Client: The target is archaeal ribonuclease P protein component 1: MRKRDALMLYGGEVIGLKIKVTDSLDPTLIGREGWIVDESEKTLIMNVGERGEITVPKKGLRFTVEDFVDSHPSAAIISKLGRVEMDGNMLLHRHHSRLKKVDKIIYSKKGRKEV

My starting antibody Fv, numbered sequentially along each chain, is: VH: QVQLVQSGAEVKKPGSSVKVSCKASGGTLSNYIVGWVRQAPGQGLEWVGSVLSSKGMINYARKFQGRVTITADKSSNIAYMELTSLRFEDTAVYYCARGQSGGSSSDYFYSDRGMGVWGQGTTVTVSS VL: QSALTQPPSASGSPGQSVTISCTGTYNDKRRGDSISWYQQHAGKVPKLMIFEDSERPSGVPDRFSGSKSGNTASLTVSGLQAEDEADYYCSSGRFIRLKIVFGGGTKLTVL

Structure prediction before any mutation:
């Protein structure tokens, strides 16, 4: 993934993306699929259908983007990239705070991002 | 023009279950939030849960989590609410309501456009 | 998790204005939590009067107005009429989260 595309993706809104968890520090979350409906600094809130909402930690999380709500701000970049896998460690902080810090996060070698 | 017609009144014993239906006519449900709201005698409005069937999304009030199930049948334009392990305090009028038409797509994530269309209500009485 | 506090009652004389408050702690004060107002006459179903803090559905007269400042939303009924006597509920919610919270309701009496 090119740096510019990563900046647009991780600096963008994640609420309204449908995702599938591909890796997590909590193995019971792997394979869960649903919509991101809220976030905190360290967590995502997912609507997984019949059971409602679950809380998913961002640390150690990896997921693929499966769909998005109509008119999602990231629709163009996601469609351009095709298959998108995201690193939850790069999503530490809420969307607006992330926009200022995404460049620093991408170049950090710490694994867990400082912002 | 959209109307929501709910199933008829029910009298139930404690510990049993009730399933209320809500059918739309003159419009659709699948792309709208369908919410379930109850009102006990002399009391205010209380949210029970909601579904957005086109996205496969469901949410429940914490108070009802574990004993309420909300579903929608995309093909028949009917939503359902089932409440189990009924108690005397579950005696209420149960309303279904649909989100109103229209709205900005840019506000999709943050905007609550309110419940613009309401069913007639279903009285559920829990008595021994 | 948010609670919405309304006064239990309000009153006014015909032709006057009455304001009903709705105070709550919102999960995210920046965006996402909007206020709606519902009118309910005795024995009737609720009716949406205001959505998105201040917008009126088609058919709701402009003497019903809504506003929000900080943690307090207000419904103002101007030119008060006898048929405005009803219970009024505020609600808070986020569309994408499918979550709705109601206030306790305010009984409006026209004197």
């Amino acid at each position: 993934m090119r740096k510019r595309d990563a900046l647009m993706l991780y600096g963008g809104e994640v609420i309204g993306l449908k995702i599938k968890v591909t890796d997590s520090l909590d193995p019971t979350l792997i394979g869960r699929e649903g919509w991101i409906v809220d976030e905190s600094e360290k967590t995502l809130i997912m609507n997984v259908g019949e059971r409602g909402e679950i809380t998913v930690p961002k640390k150690g999380l990896r997921f693929t983007v499966e769909d998005f709500v109509d008119s999602h701000p990231s629709a163009a970049i996601i469609s351009k990239l095709g298959r998108v896998e995201m690193d939850g460690n790069m999503l530490l902080h809420r969307h607006h705070s992330r926009l200022k810090k995404v460049d620093k996060i991408i170049y950090s070698k710490k694994g867990r991002k400082e912002v | 023009q959209v109307q929501l017609v709910q199933s008829g009144a029910e009298v139930k014993k404690p510990g049993s279950s009730v399933k209320v239906s809500c059918k739309a006519s003159g419009g659709t449900l699948s792309n709208y939030i369908v919410g379930w709201v109850r009102q006990a005698p002399g009391q205010g409005l209380e949210w029970v849960g909601s579904v957005l069937s086109s996205k496969g999304m469901i949410n429940y009030a914490r108070k009802f989590q574990g004993r309420v199930t909300i579903t929608a049948d995309k093909s028949s334009n009917i939503a359902y609410m089932e409440l189990t392990s009924l108690r005397f305090e579950d005696t209420a009028v149960y309303y279904c309501a649909r989100g109103q038409s229209g709205g900005s797509s840019s506000d999709y994530f943050y905007s609550d456009r309110g419940m613009g269309v309401w069913g007639q209500g279903t009285t559920v009485t829990v008595s021994s | 998790q948010s609670a919405l506090t309304q006064p239990p009652s309000a009153s006014g004389s015909p032709g006057q204005s009455v304001t009903i408050s709705c105070t709550g702690t919102y999960n995210d004060k920046r965006r996402g939590d909007s206020i709606s107002w519902y009118q309910q006459h005795a024995g009737k179903v609720p009716k949406l009067m205001i959505f998105e803090d201040s917008e009126r559905p088609s058919g709701v007269p402009d003497r019903f107005s809504g506003s929000k400042s900080g943690n307090t939303a207000s419904l103002t009924v101007s030119g008060l009429q006898a048929e405005d006597e009803a219970d009024y509920y505020c609600s808070s919610g986020r569309f994408i989260r499918l979550k709705i919270v109601f206030g306790g309701g305010t009984k409006l009496t026209v004197l």

Where do they meet?

Consultant: Mainly along the target's strands. Heavy-chain CDR-H2 lies against target W35, N47 and E53, while light-chain CDR-L3 covers target I15 and V37 and forms salt bridges with D38 and E53. Heavy-chain CDR-H3 reaches a target loop at V69. All binding effects here are estimated from modeled structures, and neither has been checked by experiment.

Client: What happens with heavy-chain M57Q and light-chain R94K?

Consultant: Predicted binding is far weaker. Heavy-chain M57 rests against target W35 and N47, but the more polar glutamine keeps only W35. Light-chain K94 still pairs with target D38. The antibody shifts, and new salt bridges to target D70 and E13 apparently fail to compensate.

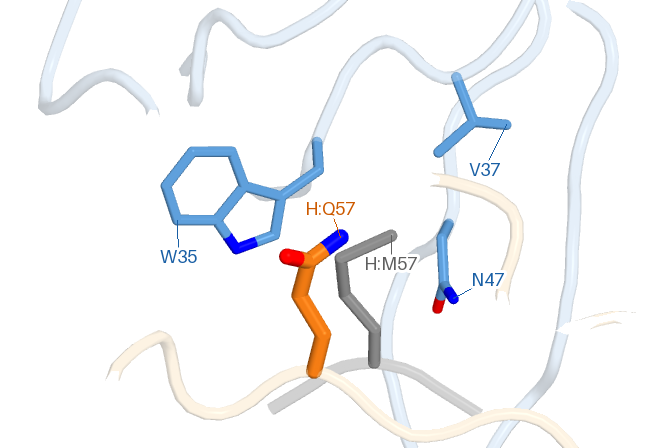
Heavy-chain M57Q beside target W35, V37 and N47, with the old side chain gray, the new one orange and target residues blue. These views use one predicted model apiece and draw its polar contacts as dashes; the text follows the consensus of the predictions, so the two can differ.

Client: And heavy-chain F109L with light-chain I96L?

Consultant: This mutant ranks higher than the start and becomes the current lead. Heavy-chain 109 trades target V69 for I15 and P73, while light-chain 96 gives up target I15 and keeps V37. Both stay hydrophobic, so shape may explain the gain, though neither swap is isolated.

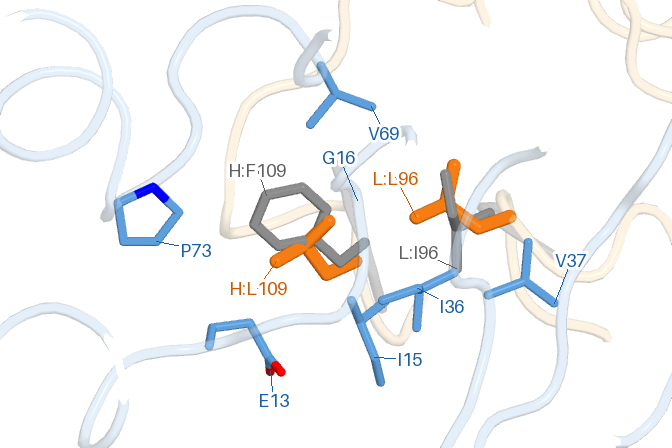
Heavy-chain F109L and light-chain I96L among target E13, I15, G16, I36, V37, V69 and P73.

Client: What about adding heavy-chain K55Y and light-chain F95Y?

Consultant: Predicted binding is stronger, so both swaps join the current lead. Heavy-chain Y55 keeps lysine's packing and backbone hydrogen bond with target W35, and also reaches V69 and hydrogen-bonds to the D70 backbone. Heavy-chain M57 gains target V37, while heavy-chain L109 loses target I15. Light-chain 95 makes no stable contact either way, so the contacts suggest, without proving, that heavy-chain Y55 matters more.

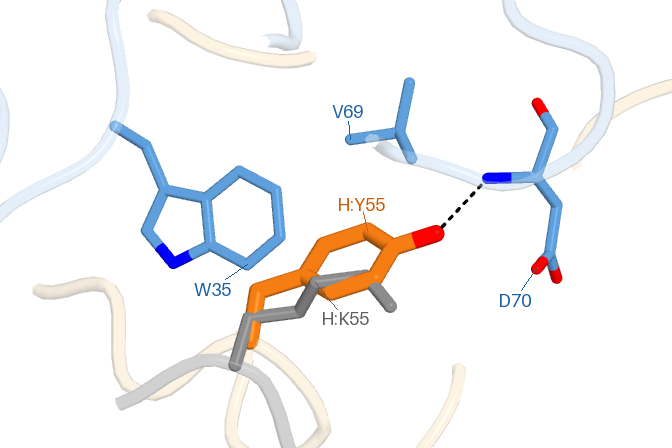
Heavy-chain K55Y with target W35, V69 and D70.

Client: How do heavy-chain N31K and D107R fare?

Consultant: The ranking is essentially unchanged, and the current lead stays. Neither position holds on to the target before or after, so the added positive charges seem to find no partner. Heavy-chain S106 slips off target P73 without evident cost.

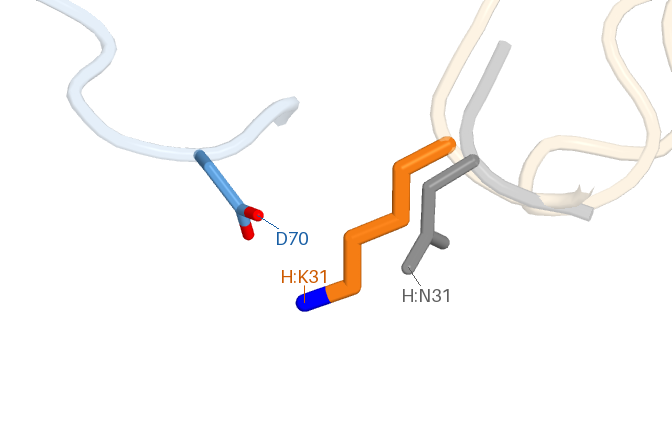
Heavy-chain N31K with target D70.

Client: What of heavy-chain S104L with light-chain D28W?

Consultant: It ranks lower. The backbone hydrogen bond between heavy-chain 104 and target S71 disappears, as does light-chain 28's faint contact with target R94. The antibody shifts, and heavy-chain Y108 loses its bond to the target's D70 backbone. Neither bulkier side chain finds steady packing in return.

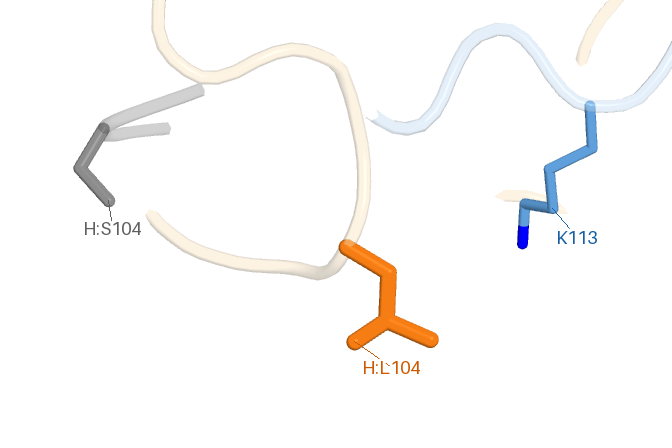
Heavy-chain S104L with target K113, the old binder superimposed on the new pose.

Client: And heavy-chain Y55F plus Y108K?

Consultant: Predicted binding weakens. Phenylalanine preserves the contacts with target W35 and V69 but lacks the hydroxyl for bonding to the D70 backbone. Heavy-chain K108 loses its own bond to that backbone too. Both tyrosine hydroxyls may therefore be useful, though their contributions cannot be separated here.

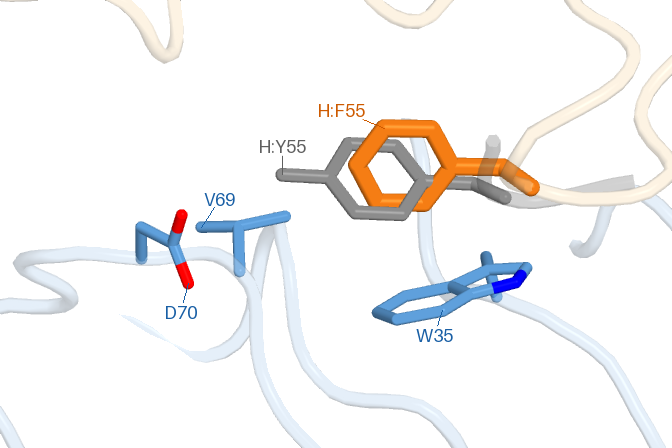
Heavy-chain Y55F beside target W35, V69 and D70.

Client: What does heavy-chain Y55L do with light-chain L98Q?

Consultant: That mutant ranks far lower. In the current lead, heavy-chain Y55 spans target W35, V69 and D70, while light-chain L98 only grazes target N47. The mutant cannot be placed reliably on the target, so there are no new contacts to explain the drop.

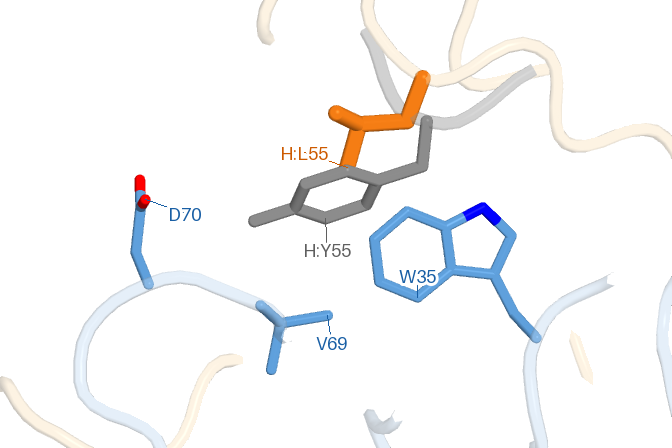
Heavy-chain Y55L with target W35, V69 and D70, the mutant superimposed on the earlier design's pose.

Client: How about heavy-chain N59Y and light-chain R30Y?

Consultant: Binding is predicted to be much weaker. Heavy-chain Y59 keeps target E53 and adds a hydrogen bond to N47. Light-chain 30 goes from skimming target S97 to lying against target R94 and H96. However, heavy-chain I58 loses its backbone bond to target N47, and heavy-chain S106 leaves target P73. The new contacts may come at the expense of CDR-H2's fit along the strand.

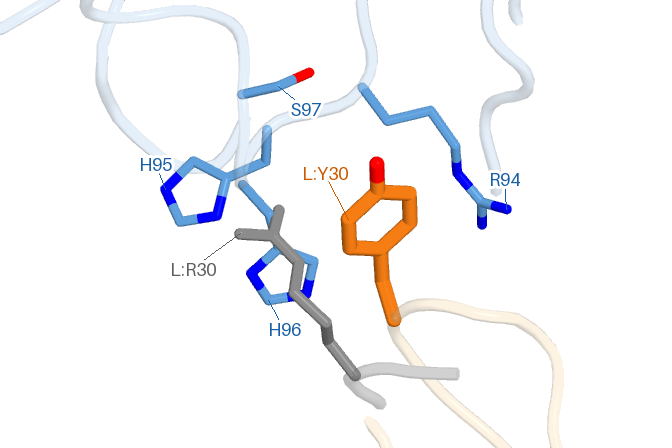
Light-chain R30Y near target R94, H95, H96 and S97.

Client: And heavy-chain S106D with light-chain L96M?

Consultant: The pair ranks lower. Heavy-chain D106 retains little of serine's contact with target P73. Light-chain M96 keeps target V37 and V69 and adds I15, but heavy-chain M57 loses V37. Reaching more of this hydrophobic patch with one side chain may unsettle another.

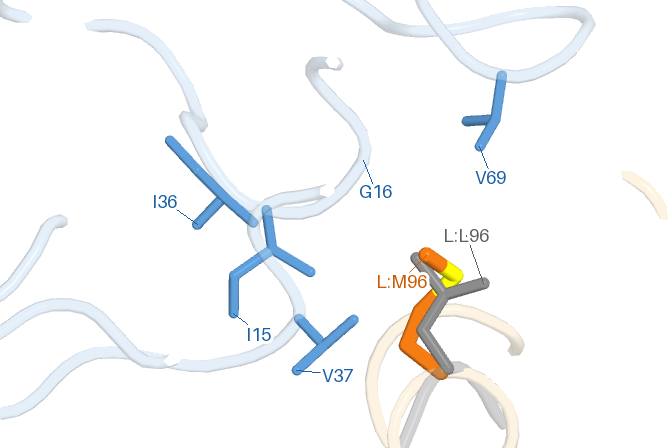
Light-chain L96M among target I15, G16, I36, V37 and V69.

Client: What comes of heavy-chain S106R and light-chain K99R?

Consultant: Predicted binding stays about level, and neither swap is kept. Heavy-chain 106 lets go of target P73, while light-chain 99, previously without a stable contact, just brushes target E53. The P73 contact thus looks dispensable.

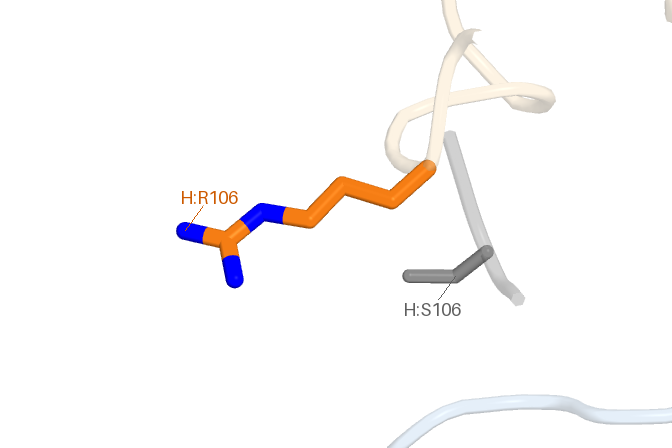
Heavy-chain S106R, with the old binder superimposed on the new pose and no target residue near enough to draw.

Client: What about light-chain R30K and L96I?

Consultant: Together they weaken predicted binding. Light-chain K30 loses a marginal contact with target S97. Isoleucine, back at light-chain 96, keeps target V37 but touches I15 instead of V69. Heavy-chain M57 again loses target V37, and packing lapses between heavy-chain S106 and target P73 and between light-chain R97 and target E53. Leucine's shape may suit its neighbors better.

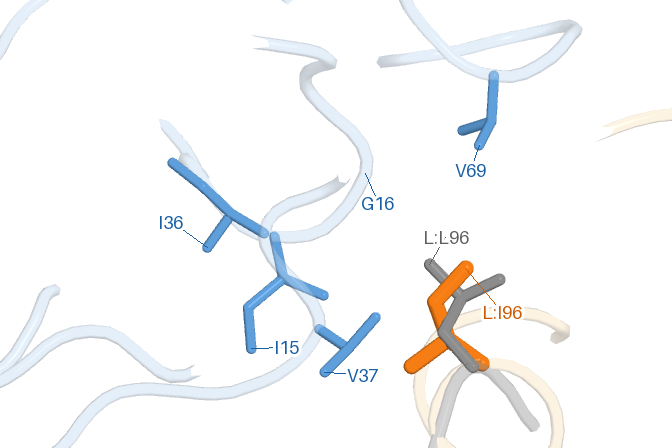
Light-chain L96I among target I15, G16, I36, V37 and V69.

Client: And heavy-chain Y55S with Y108Q?

Consultant: This ranks far below the current lead. Serine keeps the backbone bond and packing with target W35 but no longer reaches V69 or D70, and glutamine loses the other bond to D70. Heavy-chain M57 and Y110 also lose packing with target V37 and E13, respectively. Holding target W35 without the neighboring loop appears insufficient.

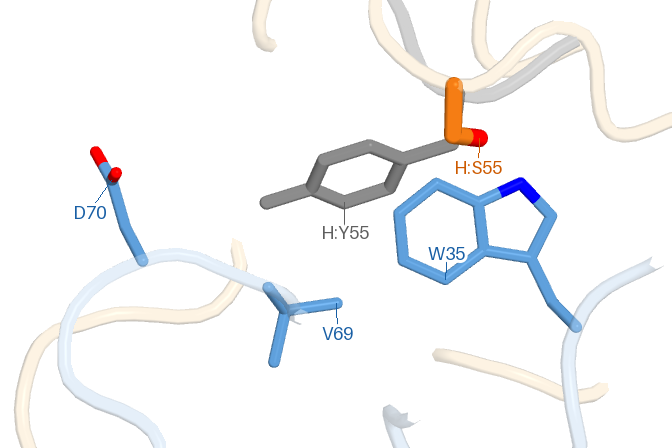
Heavy-chain Y55S beside target W35, V69 and D70.

Client: How do light-chain R30N and R97Y compare?

Consultant: Predicted binding is far weaker. Light-chain R97 lies across target V37 and forms salt bridges with D38 and E53, whereas neutral tyrosine merely rests against D38. Light-chain K99 picks up a bridge to target E53, but heavy-chain N59 stops packing there. Light-chain 30 only trades a faint touch on target S97 for one on H96, so the lost bridges are the likelier cause.

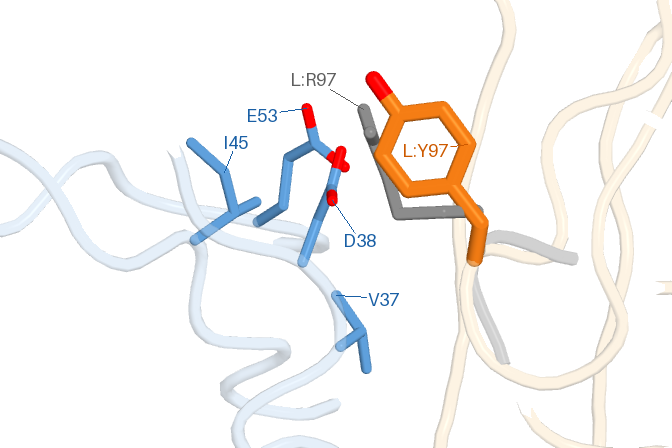
Light-chain R97Y with target V37, D38, I45 and E53.

Client: What happens with heavy-chain M57I and Y108S?

Consultant: The mutant ranks lower. Isoleucine keeps target W35 and N47 but misses V37, which the longer methionine reaches. Serine loses tyrosine's hydrogen bond to the target's D70 backbone. Either loss could contribute.

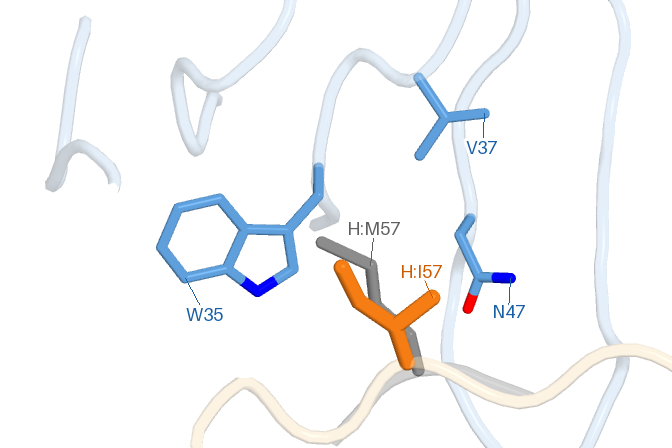
Heavy-chain M57I beside target W35, V37 and N47.

Client: Which design is best overall?

Consultant: The one carrying heavy-chain K55Y and F109L with light-chain F95Y and I96L. It ranks far higher than the start, with a confidently predicted interface: VH: QVQLVQSGAEVKKPGSSVKVSCKASGGTLSNYIVGWVRQAPGQGLEWVGSVLSSYGMINYARKFQGRVTITADKSSNIAYMELTSLRFEDTAVYYCARGQSGGSSSDYLYSDRGMGVWGQGTTVTVSS VL: QSALTQPPSASGSPGQSVTISCTGTYNDKRRGDSISWYQQHAGKVPKLMIFEDSERPSGVPDRFSGSKSGNTASLTVSGLQAEDEADYYCSSGRYLRLKIVFGGGTKLTVL

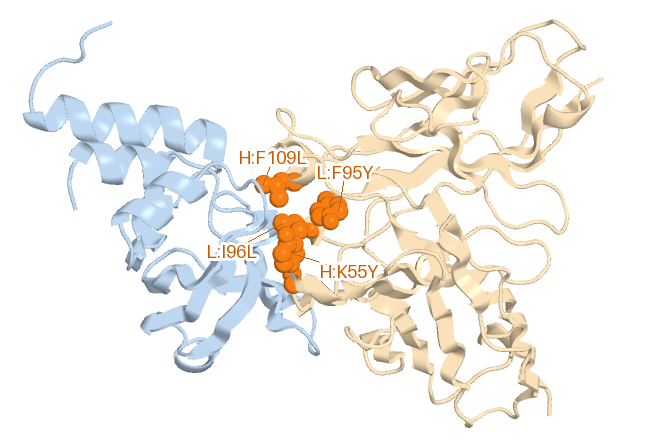
The whole final complex, with the target pale blue, the binder pale orange and side chains that differ from the start as orange spheres.

Client: So what does this target want from a binder?

Consultant: The predictions favor hydrophobic cover over target W35, V37 and V69, from tyrosine at heavy-chain 55, methionine at heavy-chain 57 and leucine at light-chain 96. They also favor positive charge beside it, with light-chain R94 and R97 meeting target D38, and the latter reaching E53 as well.

Hydrogen bonds complete the modeled interface. Heavy-chain Y55 and Y108 hold the target's D70 backbone, heavy-chain N59 and Y110 engage target E53 and E13, and heavy-chain I58 and S104 make backbone bonds to target N47 and S71.

Because the swaps come in pairs, single-position preferences remain inferences. Still, the predictions argue against replacing the tyrosines at heavy-chain 55 and 108, removing the charge at light-chain 97, or adding bulk at heavy-chain 59 or 104 at the cost of backbone bonds.